Side chains at the interface of a minibinder and NrdR

An arginine stands out among the largely nonpolar helical residues of this site on the transcriptional repressor NrdR from Agathobacter rectalis. Its long side chain offers both a surface to pack against and a charged tip that can donate hydrogen bonds. The binder is a helical miniprotein of 73 residues. None of the designs here has been made or tested, and all structures and binding outcomes are computed.

Target sequence: MKCPFCSSDNTRVIDSRPADDNSSIRRRRLCDDCGKRFTTYEKVETIPLIVIKKDNNREQYDRSKIEKGVLLACHKRPISADTISKLVDEVEIEIFAREEKEISTSLIGELIMDRLKDLDAVAYVRFASVYREFKDVNTFMTELKKMLDTK

Starting binder sequence: GKLEKEMRLIELFFLVFGFDVKVTEKNYPRKLRAMKKMERFFKKYSEMSMSEKLELFDKFDTLEEAVEYVEKQ

In silico complex, binder last:
Amino acid sequence: MKCPFCSSDNTRVIDSRPADDNSSIRRRRLCDDCGKRFTTYEKVETIPLIVIKKDNNREQYDRSKIEKGVLLACHKRPISADTISKLVDEVEIEIFAREEKEISTSLIGELIMDRLKDLDAVAYVRFASVYREFKDVNTFMTELKKMLDTK
Amino acid sequence: GKLEKEMRLIELFFLVFGFDVKVTEKNYPRKLRAMKKMERFFKKYSEMSMSEKLELFDKFDTLEEAVEYVEKQ
């Protein structure tokens, strides 16, 4: 591994430990030429996934965008950050289990909504109002009425 | 009955927008008017981006602040 400070190749690992729930390895490295230490992370190589947006634009899949969207939908709800992270983990597992190189934002949104529906009905409606693009107040009110009728 | 369902619907509507309000028979007319003002805003809400919609839920501390904002839009 090339030293980021002096560009020497004379570096070695001095400590390794699991990180990110055992999904990566954090390594401390020492440069024997300049004496500086730095940290590297080792992760399983991921196949790039392309997300097709509603306007047909394409972008690379980004977990952080999904997690931010769920976090905002859960604002002021009694839902922990850990619960949100686990929900996104489950959605990712289902996305990658499809073994497809391209996936629509609409499908990702439906996968999230299926899990939010069981987790918190208010967060579900907030998220649905954004992802299904309710065009008028009557559609929105119909969803709220459904929630009241189903308990 | 029917009034109870209407009060619960109004409470749910405001809860979706981040306001935990109690609707009683005494305050029902005032809360219904507030909901109707926010319903008229819904066309502008539907035209917002995902980020703008989600951030709107966090913008106001009180229902009165939100209604005042909506009336100016």

The arginine is target R126, and in the starting model it hydrogen-bonds to the backbone of binder L15 and V16. These belong to the binder's first helix, which also lays L9, L12 and F13 along the target helix running from F140 to L148. The second binder helix meets target V137, and the third reaches target V130, L72 and H75. Each round modifies the best design so far, called the incumbent, and is compared with it.

Round 1. With D58K in place, the binder is predicted to bind the target about as before. Position 58, in the third helix, rests against target H75 as either aspartate or lysine. Reversing the charge makes little difference, which suggests that charge is not what this spot responds to. The starting design remains the incumbent.

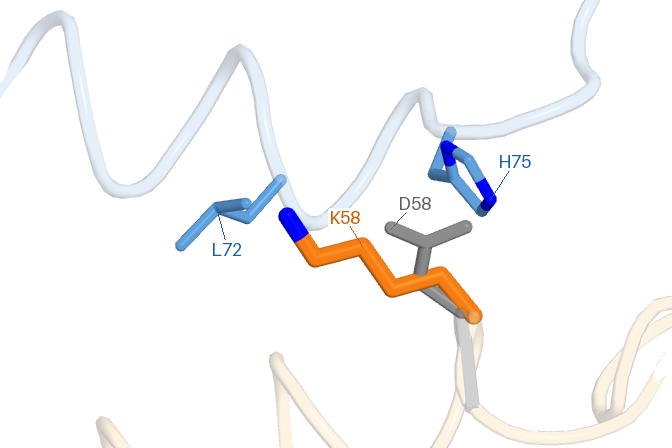
D58K beside target L72 and H75, with the old side chain in gray, the new one in orange and target residues in blue. Here and below, any dashes link polar atoms that lie close in one sampled model; the description keeps to bonds found in a majority of the models.

Round 2. The predicted binding of the variant carrying M50V and K53M parallels that of the incumbent. In the third helix, M50 lies against target V130 and Y131, whereas valine meets S129, F134 and F140 and forms a backbone-to-backbone hydrogen bond with F134. Position 53 gives up target V130, and binder E39 and L54 also lose contacts. Gains and losses may cancel, and neither substitution is kept.

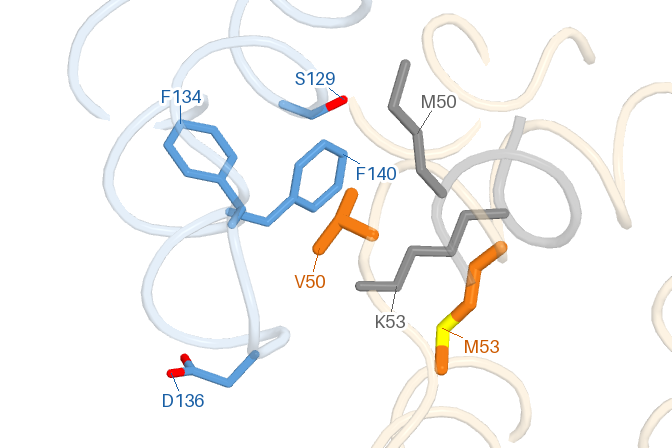
M50V and K53M near target S129, F134, D136 and F140, with the old binder overlaid on the new pose.

Round 3. Next come E39V and D58H, and predicted affinity is roughly maintained. Valine at 39, in the second helix, touches target V137 just as glutamate does. Histidine at 58 keeps the contact with target H75, adds a hydrogen bond to it and reaches L72, while binder R8 loses target L148. An added hydrogen bond evidently does not guarantee a better design. The incumbent stands.

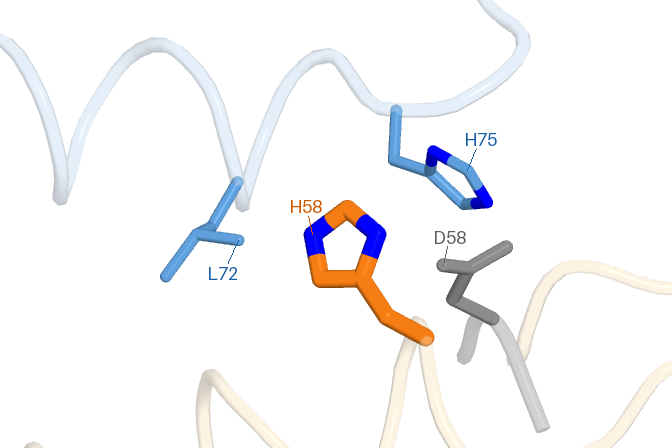
D58H with target L72 and H75.

Round 4. E39W together with S46M is expected to leave the binder less able to bind the target. Tryptophan extends position 39 from target V137 to M141 as well. Binder loop residue S46 only grazes target F134 and K135, while methionine lies against S129 and makes a backbone hydrogen bond to R132. However, binder F13 loses target M141 and binder G18 loses its hydrogen bond to target K76. The tryptophan may displace F13, though the two substitutions cannot be judged separately. Both are dropped.

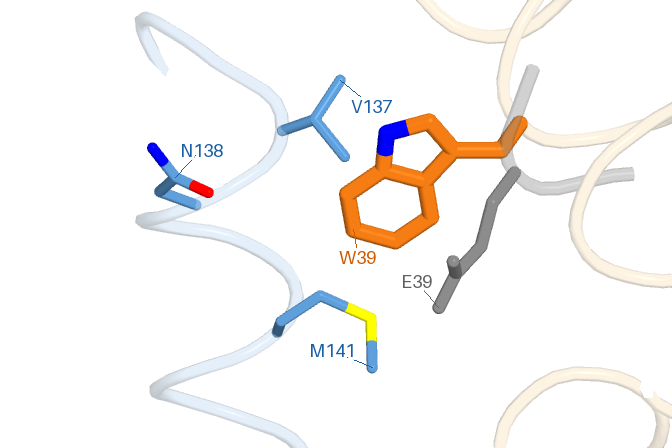
E39W with target V137, N138 and M141.

Round 5. Once L15Y is introduced, the binder is predicted to bind more loosely. Leucine at this first-helix position sits against target V122, with its backbone bonded to R126. Tyrosine preserves both interactions and adds packing and a hydrogen bond with target R77, but binder L9 and L12 lose target L148. A plausible reading is that fitting the larger ring shifts the helix at a cost farther along. L15 stays.

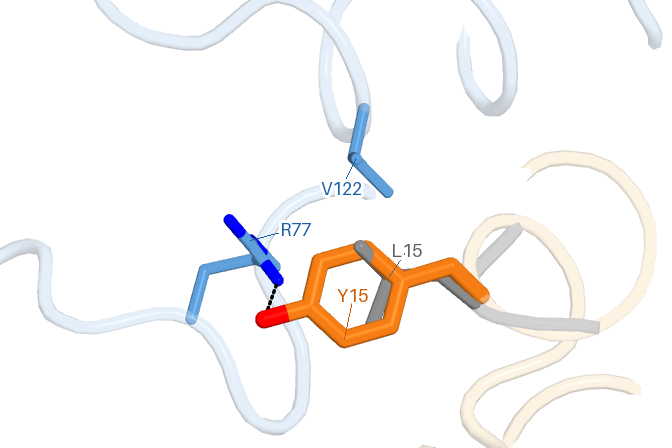
L15Y with target R77 and V122.

Round 6. In predicted binding, the variant with L9Q and L12Y underperforms the incumbent by a wide margin. Binder L9 normally covers target M141, L144, K145 and L148, and L12 covers L144, M147 and L148. The variant cannot be placed reliably on the target, so there are no new contacts to read. Putting polar glutamine on this greasy surface is one possible cause, but the tyrosine may contribute. The pair is discarded.

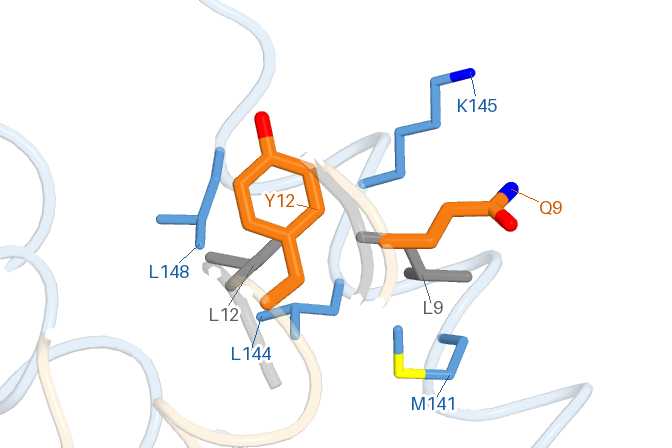
L9Q and L12Y near target M141, L144, K145 and L148, with the old binder overlaid on the new pose.

Round 7. The substitutions are L12I and E39Y, and predicted affinity is greatly worsened. In the incumbent, L12 meets target L144, M147 and L148 and E39 meets V137, whereas the variant has no dependable binding arrangement. Isoleucine branches close to the backbone and suits helices less well than leucine, and tyrosine again puts a large ring at 39. Either could be responsible, and neither is retained.

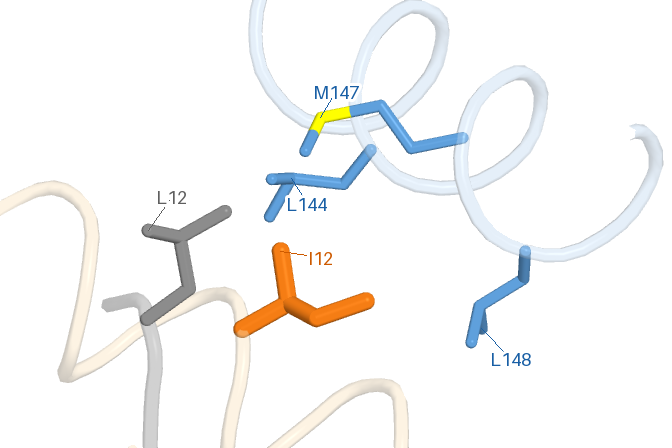
L12I near target L144, M147 and L148, with the old binder superimposed on the new pose.

Round 8. L12F combined with D58F is expected to leave the binder better able to bind the target. F12 retains leucine's partners and also reaches target A121, V122 and V125. F58 covers target L72 as well as H75, replacing a charge with a broad nonpolar face. Elsewhere, binder M35 gains target M141, while binder F17 loses F140 and the bond from G18 to target K76 disappears. This round alone cannot divide the credit. The double variant becomes the incumbent.

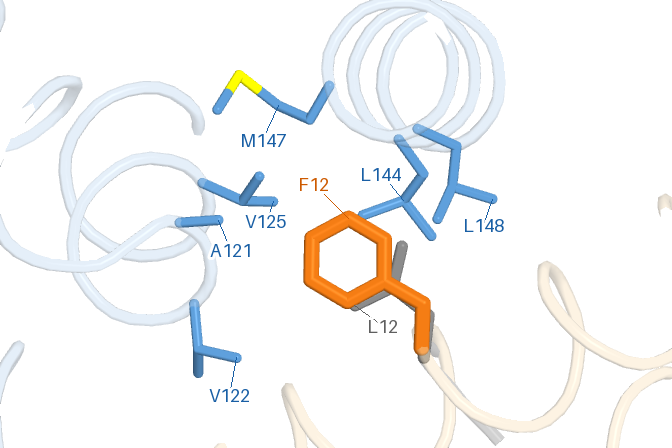
L12F with target A121, V122, V125, L144, M147 and L148.

Round 9. With F58S in place, the binder is predicted to hold the target more loosely. Serine still touches target H75 but no longer reaches L72, and the return of backbone hydrogen bonds from binder L15 and G18 does not compensate. This single substitution shows that F58 contributes in the model. Since histidine also reaches L72 in round 3 without a net gain, the nonpolar character of the ring probably matters along with its reach. F58 is kept.

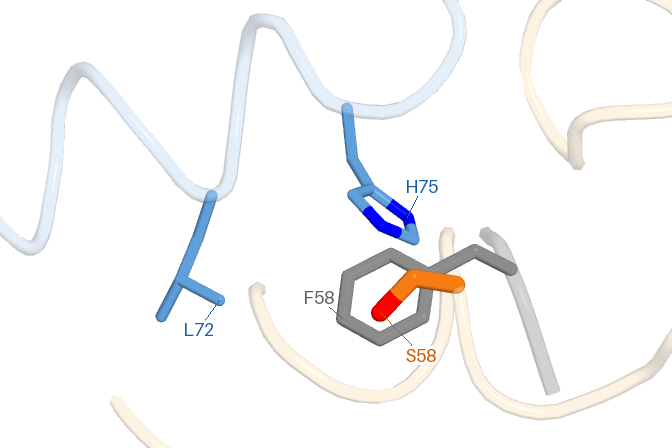
F58S with target L72 and H75.

Round 10. The computed binding of the variant with F12W and V16Y falls far below the incumbent's. Binder F12 already spans target residues from A121 to L148, and V16, a helical turn away, fits against target V125 and F140 while its backbone bonds to R126. The variant yields no trustworthy pose. Enlarging both neighbors may overfill the space between the helices, although neither is tested alone. The incumbent is unchanged.

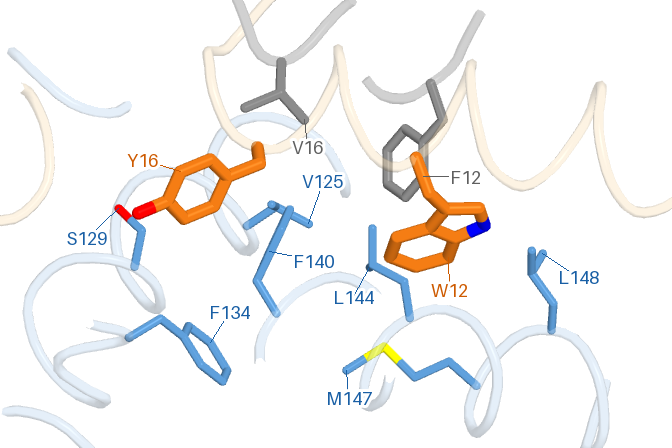
F12W and V16Y with target V125, S129, F134, F140, L144, M147 and L148.

Round 11. Next is F17Q, and predicted affinity is sharply worsened. In the incumbent, F17 sits at the end of the first helix and only brushes target R126, and with glutamine the binder's placement becomes uncertain. So slight a contact does not explain the loss. The ring, which meets target F140 in the starting design, may support the binder's own fold or the nonpolar surface it presents. F17 stays.

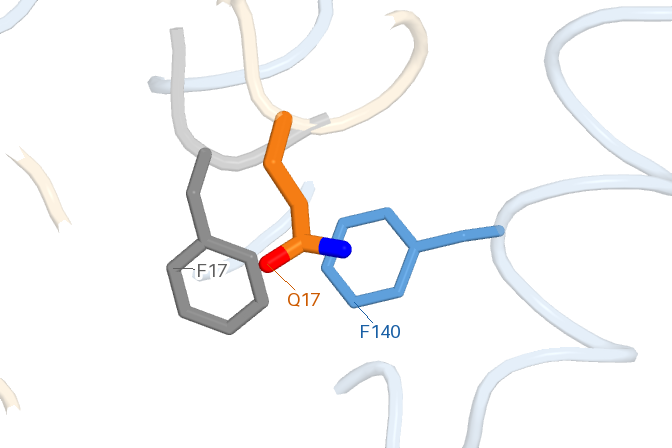
F17Q near target F140, with the old binder overlaid on the new pose.

Round 12. L15W is expected to leave the binder much less able to bind the target. Leucine rests on target V122, while the tryptophan variant finds no reliable position. Taken with round 5, this suggests that large aromatic side chains fit poorly here, with the bulkier ring costing more. Leucine is retained.

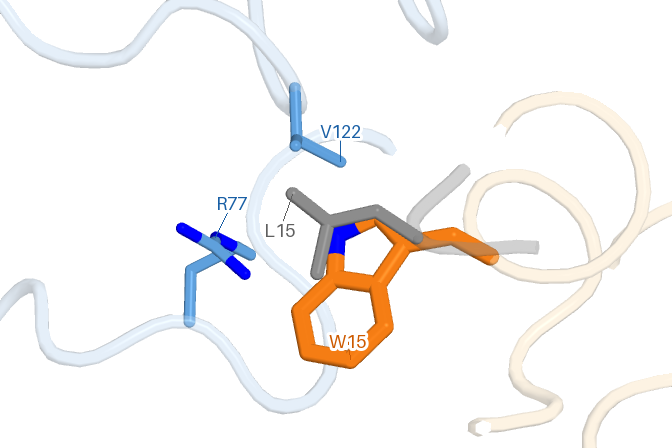
L15W with target R77 and V122.

Round 13. Once F12Q is introduced, the binder is predicted to bind more tightly. Glutamine keeps only target M147 and L148 from the broad patch that phenylalanine covers. Meanwhile binder L15 regains its backbone hydrogen bond to target R126, F17 returns to target F140, and M50 meets target S129, although binder F42 and Y45 lose contacts. A slimmer, flexible side chain may let the first helix settle better. The result also points toward F58 as the likelier source of the gain in round 8. The design with Q12 and F58 is now the incumbent.

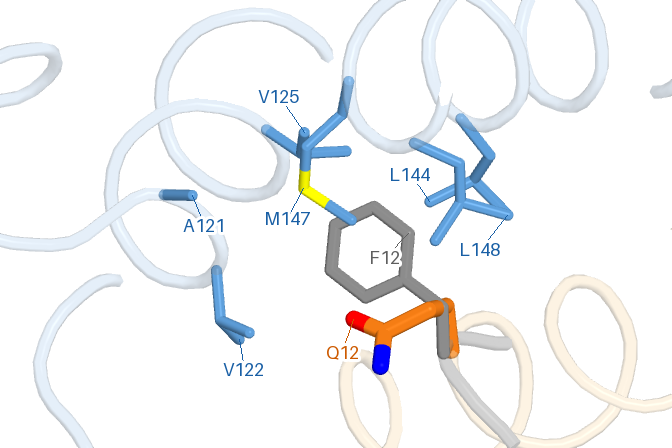
F12Q with target A121, V122, V125, L144, M147 and L148.

Round 14. The F42M variant's predicted binding is about level with the incumbent's. Both side chains reach target V137 from the second helix, so a flexible nonpolar chain seems able to stand in for the ring. Binder Q12 loses target M147 and binder E55 loses target L72, with little apparent effect. The incumbent keeps F42.

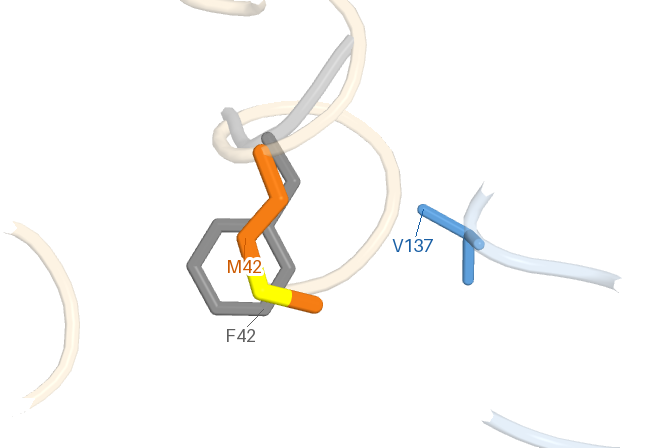
F42M with target V137.

Round 15. The substitutions are L9F and L15N, and predicted affinity is greatly worsened. The original leucines engage the target from M141 to L148 and at V122 and R126, respectively, and the variant gives no credible pose for comparison. Phenylalanine may be too bulky at 9, while asparagine is polar and comparatively unfavorable in a helix. Their effects cannot be separated, and both leucines stay.

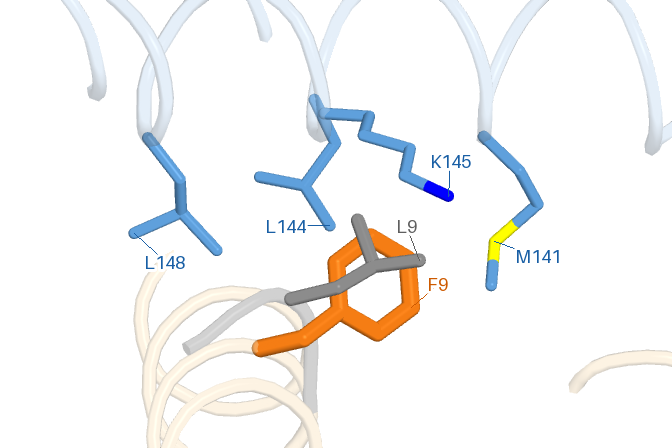
L9F with target M141, L144, K145 and L148.

Round 16. L54H is expected to leave the binder better able to bind the target. Leucine at this third-helix position touches target L72 and R126. Histidine gives up L72, stays against R126 and forms a hydrogen bond with target S129. In the first helix, V16 gains packing with R126, while Q12 and F13 shift partners. A ring that can both pack and hydrogen-bond plausibly suits this partly polar spot better than leucine does. The substitution is carried forward.

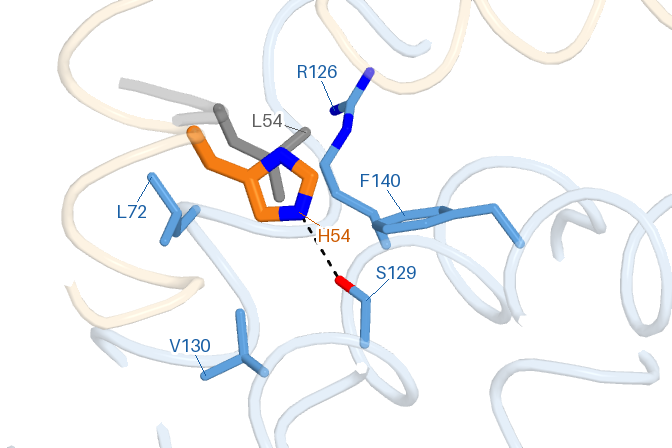
L54H with target L72, R126, S129, V130 and F140.

The best design overall differs from the start by L12Q, L54H and D58F. Its predicted binding is far better than that of the starting design, and its interface is modelled with confidence.

Final binder sequence: GKLEKEMRLIEQFFLVFGFDVKVTEKNYPRKLRAMKKMERFFKKYSEMSMSEKHELFFKFDTLEEAVEYVEKQ

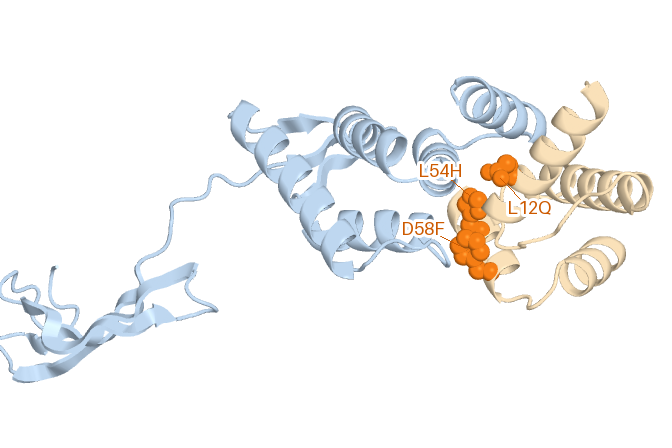
The whole final complex, with the target in pale blue, the binder in pale orange and the side chains that differ from the start as orange spheres.

The predictions favor a binder whose first helix presents a closely fitted nonpolar face. L9, F13 and F17 cover the target between V137 and L148, while L15 and V16 meet target V122 and V125 and offer their backbone to R126. At binder position 12, glutamine is preferred to phenylalanine despite touching less of the target. On the third helix, the predictions favor histidine at 54, bonded to target S129, and a nonpolar ring at 58 against target L72 and H75. The second helix allows some latitude near target V137, where phenylalanine or methionine serves at 42.

The clearest things to avoid, by these predictions, are large aromatic residues at binder position 15, glutamine at 17 and serine at 58. Replacing L9, putting a large ring at 39 and enlarging 12 and 16 together are also disfavored, though that evidence comes only from paired substitutions.